# Tuning a nanobody against a hexapod acylphosphatase

Target, acylphosphatase from Hexapoda: MSSSSSSEEGLVRVDFKVFGRVQGVFFRKFTQKEGRTLGLRGYCRNTSEGTVAGVLEGPIAKVEQMKGWLQTVGSPQSRIDRAEFSLATPIPDYSFKGLFGIERTL

Starting nanobody (the binder), numbered sequentially along the chain: QVQLQESGGGLVQAGGSLRLSCAASGSLSSNTVVGWYRQAPGKQRELVAVIGRERTAYADSVKGRFTISRDNAKNTVYLQMDSLRPEDTAVYYCNAKEAGSLSNGYWGQGTQVTVSS

Predicted starting complex, target first:
Amino acid sequence: MSSSSSSEEGLVRVDFKVFGRVQGVFFRKFTQKEGRTLGLRGYCRNTSEGTVAGVLEGPIAKVEQMKGWLQTVGSPQSRIDRAEFSLATPIPDYSFKGLFGIERTL
Amino acid sequence: QVQLQESGGGLVQAGGSLRLSCAASGSLSSNTVVGWYRQAPGKQRELVAVIGRERTAYADSVKGRFTISRDNAKNTVYLQMDSLRPEDTAVYYCNAKEAGSLSNGYWGQGTQVTVSS
């Protein structure tokens, strides 16, 4: 069934990776909090390379706001050197059923 | 390597229409995502519309007025802009990248759109 409505915003997916002092500084917890505040779905996780990586899904405007947060704000004790993002990819519906979460380190 | 060239910009009165083209020099796969972005003076670049394999998405500010489309035979993506407003004035850029890639992708040089009141 098509579920396009006049109030439905375009949903996009963006993959991300954040470089810097971003592990051991509660970065994932603050990322989860900000993502949930913006109404985004997705996750973040620590990587074996010392980065934080994850997925953002939601309306274009909210995803763009979260990208700004990941580039310049982060957690209070973090130092963000840079963030990398995929281009926004349109999606038909969320891939995640719950609130923005934290996933295990691979 | 792929090169992108935007065209179709110009000066238009409010309420008018323009069609932007983003022509690629190389073949774009069906898994390539193409986005139209715009940047007004003193503002951050913003995503306006994006087209993937099967779907499109639009920023709220342009929904209902702009339409993104793709002609795979011509390796070209279009942005049809109707009901233009002065606040749509910006340099418009296209970007192409394989879905999910964290690379920067390929950017065009931009085309100026100016909407006069």

Every structure and outcome here is a computational prediction, not a measurement.

## 1. N104P

What is N104P predicted to do to binding?

Result: Binding becomes much weaker. N104, in the binder's CDR3 loop, has no consistent target contact, yet the mutant cannot be docked reliably. Proline restricts the backbone and may reshape the loop, but the contacts offer no explanation.

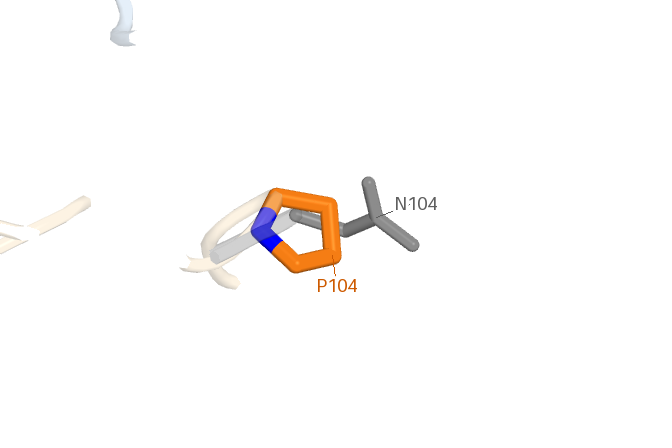
N104P overlaid on the baseline pose, old side chain gray and new orange, with no target residue (blue in these close-ups) near enough to draw. The close-ups each come from a single predicted structure, whose polar contacts are dashed; the text counts only contacts that most of the models share.

## 2. A99Y

Does A99Y improve predicted binding?

Result: No, it makes binding much worse. A99 in CDR3 only grazes target T89. With the far bulkier tyrosine, no dependable complex emerges, so the cause is uncertain.

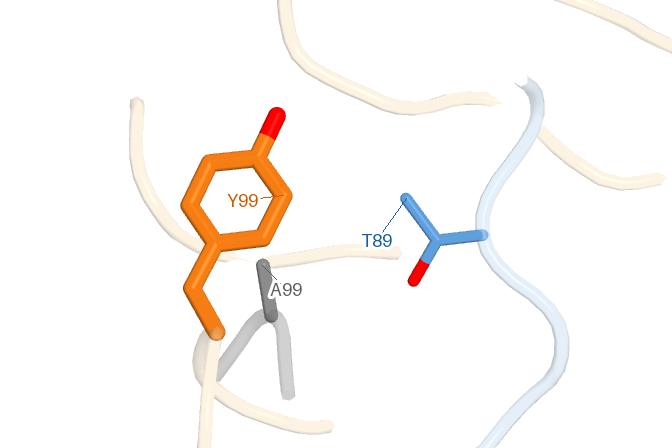
A99Y overlaid on the baseline pose, with target T89.

## 3. T56G/Y58L

Does T56G/Y58L gain or lose predicted affinity?

Result: It gains a great deal and becomes the baseline. These CDR2 positions previously just brushed the target. Now G56 hydrogen-bonds through its backbone to target S6, while L58 rests against target S7 and E8, pairing backbones with E8.

Elsewhere, binder I68 pairs backbones with target S6, and binder V50 and R55 reach target A88 and I91, though binder K63 and N95 lose contacts. Smaller side chains may let the target's N-terminal stretch approach, but neither mutation can take sole credit.

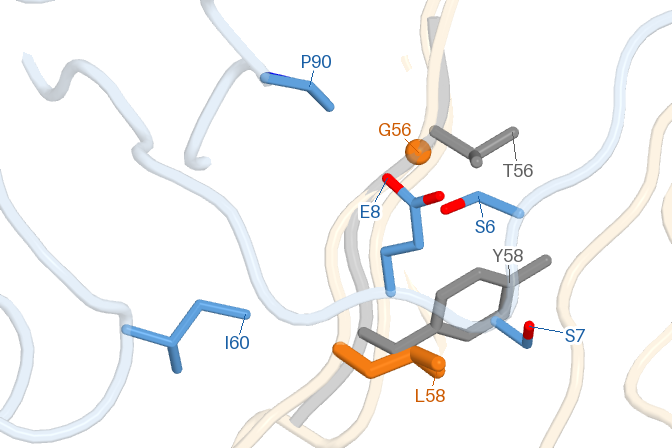
T56G/Y58L with target S6, S7, E8, I60 and P90.

## 4. G52H

Does G52H strengthen the binder's modelled hold?

Result: Yes, and it becomes the baseline. Glycine at this CDR2 position hardly meets the target, whereas histidine lies against target T89 and P90. Its flat ring probably covers surface that glycine left bare. The gain comes despite binder L58 and I68 losing their backbone hydrogen bonds.

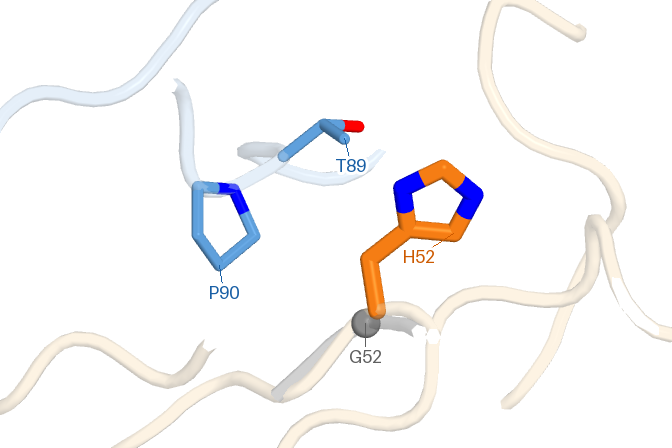
G52H with target T89 and P90.

## 5. E54T/R55Y/A99Q

Is E54T/R55Y/A99Q a predicted help, a hindrance or neither?

Result: A large hindrance. Binder E54 and A99 are peripheral, but R55 in CDR2 lies along target P90, I91 and P92. Losing it is a plausible cause, though the mutant has no trustworthy docking to inspect.

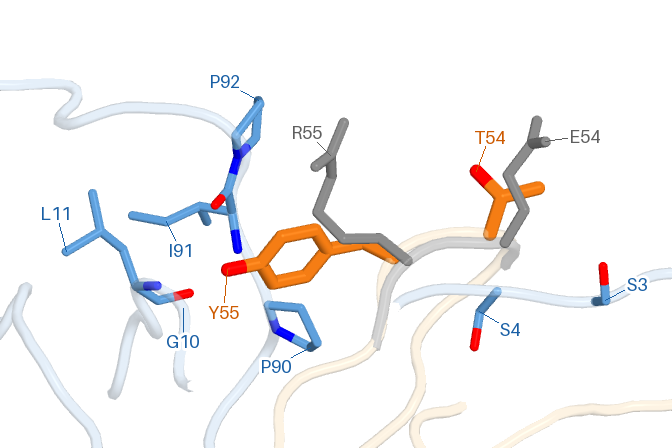
E54T/R55Y overlaid on the baseline pose, with target S3, S4 and P90 to P92 among the residues drawn.

## 6. H52Y/E54D

What consequence does H52Y/E54D have for computed binding?

Result: Essentially none, so the baseline stays. Tyrosine covers target T89 and P90 as histidine does, suggesting that either ring serves. The shorter D54 gives up only faint contact with target S3 to S5.

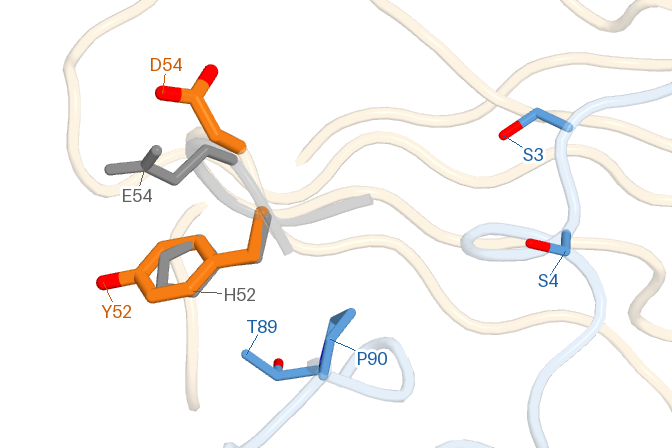
H52Y/E54D with target S3, S4, T89 and P90.

## 7. G56S

Is G56S expected to improve binding?

Result: No, it's roughly neutral and is not kept. Both residues merely skim target P90. The earlier hydrogen bond to target S6 is already absent from this baseline, and glycine appears dispensable.

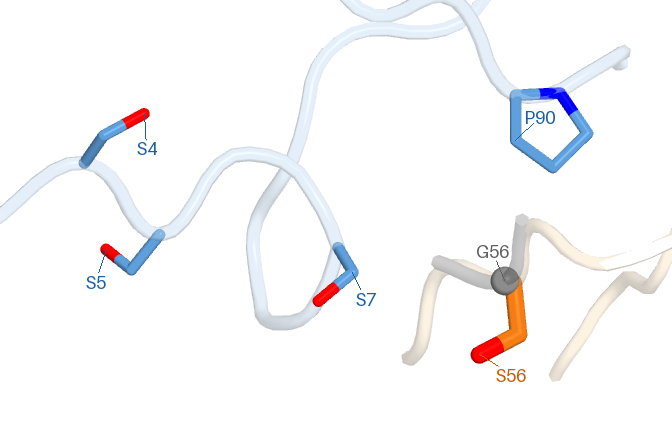
G56S with target S4, S5, S7 and P90.

## 8. I51T/L58F/L102I

Does predicted affinity rise or fall with I51T/L58F/L102I?

Result: It falls sharply. Binder positions 51 and 58 touch the target only lightly, before and after. In CDR3, I102 keeps leucine's contacts with target D15, F85 and S86, trading E84 for K17. Binder R55 loses target I91, while A57 gains target I60. These modest shifts do not explain so large a drop.

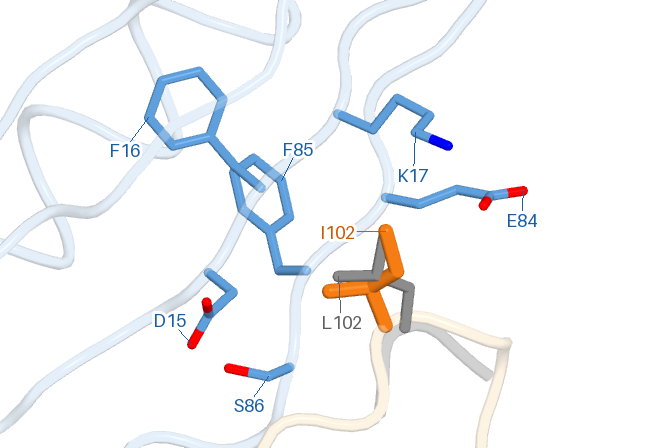
L102I with target D15 to K17 and E84 to S86.

## 9. E54L/L102Y/S103V

Does E54L/L102Y/S103V tighten the predicted grip?

Result: No, binding gets much weaker. Binder positions 54 and 103 lose their glancing contacts. Y102 still meets target D15, E84 and F85, exchanging S86 for F16. A large ring may fit these target strands less well than leucine, but the other mutations could share the blame.

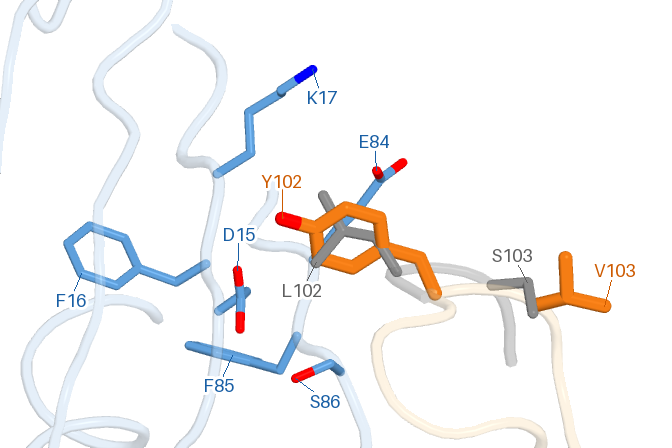
L102Y/S103V with target D15 to K17 and E84 to S86.

## 10. V50I/A57G/N95P

What is the computed verdict on V50I/A57G/N95P?

Result: A hindrance. The larger I50 adds target V12 to its contacts with A88 and P90, and binder L102 gains target F16. However, G57 loosens against target P90, as does P95 against target L87. Those losses, or the altered backbone flexibility, may outweigh the gains.

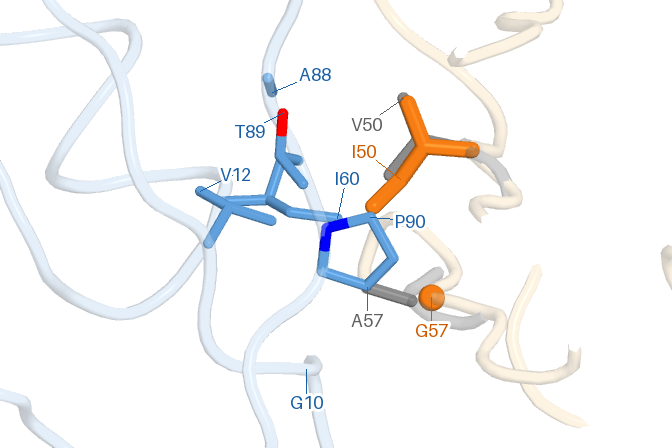
V50I/A57G with target G10, V12, I60 and A88 to P90.

## 11. E54T/A99Y/G100H

How does E54T/A99Y/G100H affect modelled binding?

Result: Binding becomes much weaker. T54 loses a marginal contact, but CDR3 gains: Y99 settles against target T89, and H100 reaches target R13 and hydrogen-bonds to D15. Meanwhile, binder H52 loses target P90 and binder K97 loses target S86. The added bulk may displace more useful contacts.

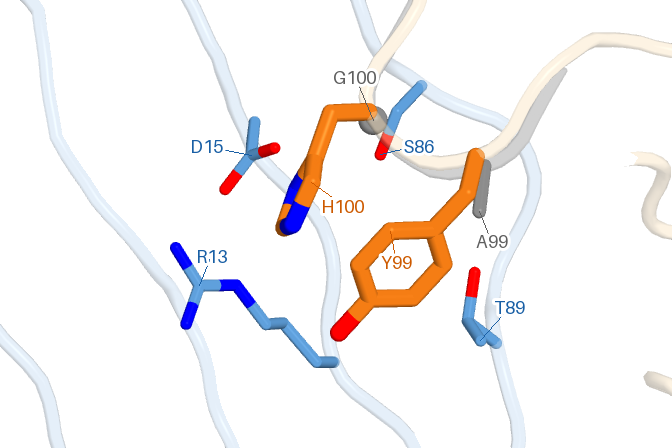
A99Y/G100H with target R13, D15, S86 and T89.

## 12. L58Y/K97G/N104P

Does L58Y/K97G/N104P improve predicted binding?

Result: Yes, and it becomes the baseline. The restored Y58 lies against target S6 and S7 and hydrogen-bonds to the S6 backbone, where leucine had drifted to light contact. G97 gives up lysine's hydrogen bond to target F85 and its close fit against S86 and L87. P104 brushes target L87, and binder L102 gains target F16.

N104P was very damaging alone in the starting design, so context matters. Glycine may give CDR3 the freedom to accommodate proline, though no mutant isolates this.

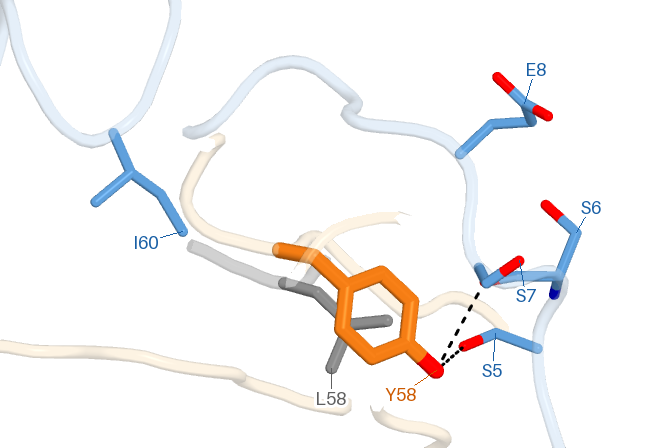
L58Y with target S5 to E8 and I60.

## 13. A99T

Does A99T gain or lose computed affinity?

Result: Neither, so the baseline stays. Threonine grazes target T89 just as alanine does, and binder V33 loses its contact with that residue. A small side chain seems tolerated here.

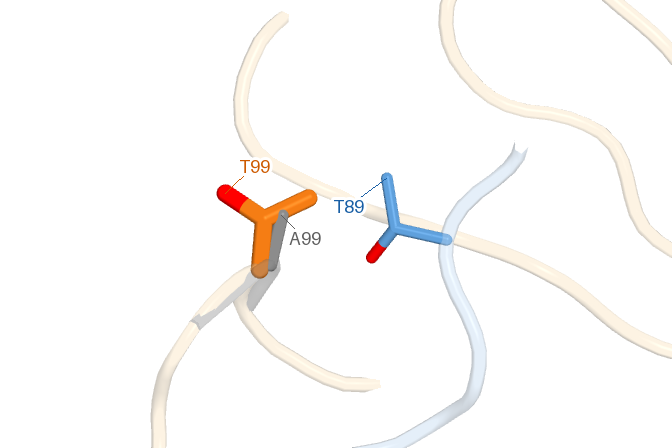
A99T with target T89.

## 14. R53T/R55S/L102T

Is R53T/R55S/L102T expected to strengthen the binder's hold?

Result: No, binding gets much weaker. T53 loses only a faint touch on target S3. S55, however, scarcely reaches target P90, where arginine spanned P90 to P92, and T102 drops target F16 and K17. Shorter, polar side chains probably leave both patches poorly covered.

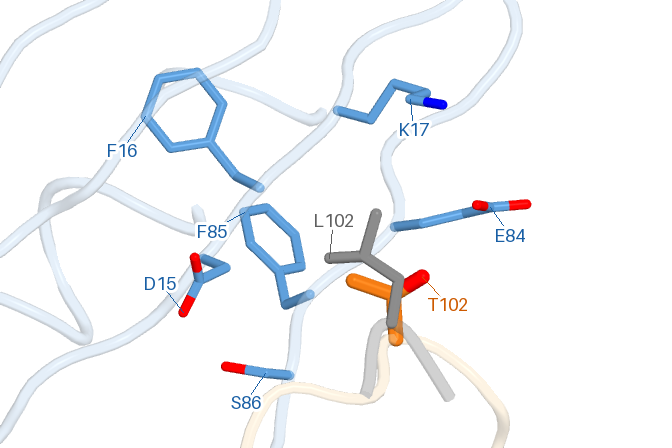
L102T with target D15 to K17 and E84 to S86.

## 15. R53H/G56R

Is R53H/G56R predicted to help, hinder or do neither?

Result: Neither, really, and it is not kept. H53 loses the slight contact with target S3, and R56, despite its length, only skims target P90. Binder K63 gains a hydrogen bond to the backbone of target E9, without evident benefit.

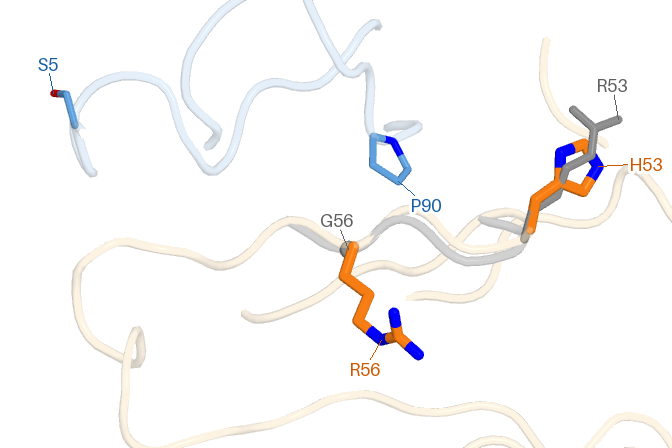
R53H/G56R with target S5 and P90.

## 16. R55N/G97L/L102P

What does R55N/G97L/L102P do to predicted binding?

Result: Binding becomes much weaker, and no reliable complex emerges. The mutant shortens binder R55, adds bulk near target L87 and puts proline in place of the well-connected binder L102. Any of these could be responsible.

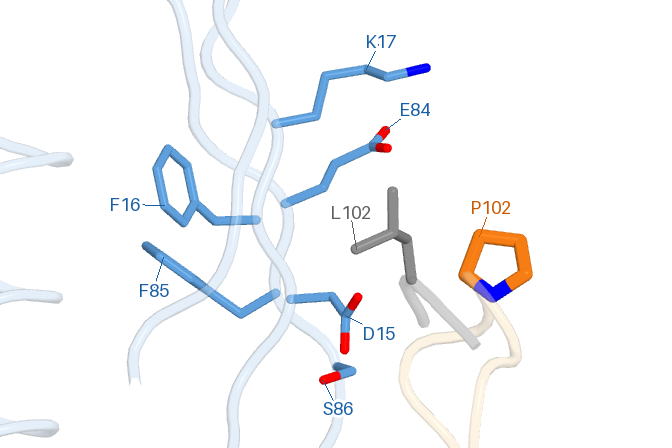
L102P overlaid on the baseline pose, with target D15 to K17 and E84 to S86.

## What this target wants

The best design is mutant 12, which differs from the start by G52H/T56G/K97G/N104P. It is predicted to bind far better, with a confidently modelled interface.

Its sequence: QVQLQESGGGLVQAGGSLRLSCAASGSLSSNTVVGWYRQAPGKQRELVAVIHRERGAYADSVKGRFTISRDNAKNTVYLQMDSLRPEDTAVYYCNAGEAGSLSPGYWGQGTQVTVSS

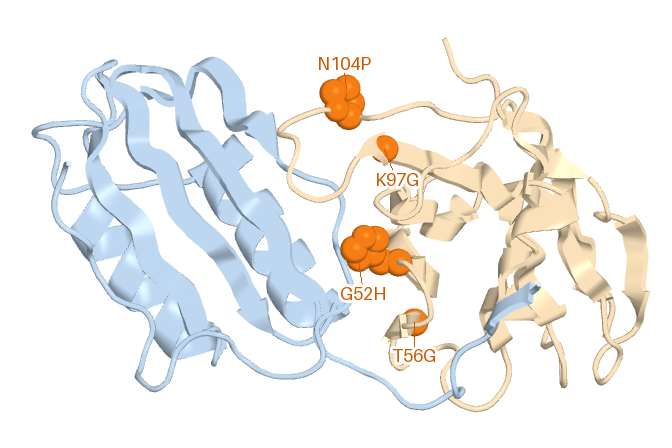
The final complex, target pale blue and binder pale orange, with side chains that differ from the start as orange spheres.

The predictions favor covering target T89 to P92 with CDR2: a ring at binder position 52, histidine or tyrosine, and the long R55, supported by V50 and A57. Binder V33 and N95 meet target L87, and framework L47 meets target I60.

In CDR3, they favor the hydrophobic L102 across target D15 to K17, E84 and F85, with binder S103 pairing backbones with F85. G97 and P104 are supported only as a package with Y58, which hydrogen-bonds to the target's N-terminal stretch. Contacts with that stretch shift between designs and deserve less trust.

Binder positions 53 and 56 look tolerant. The predictions argue against large side chains at 99 and against replacing R55 or L102. Every such replacement fared badly, although R55 and L102 were only ever changed alongside other residues.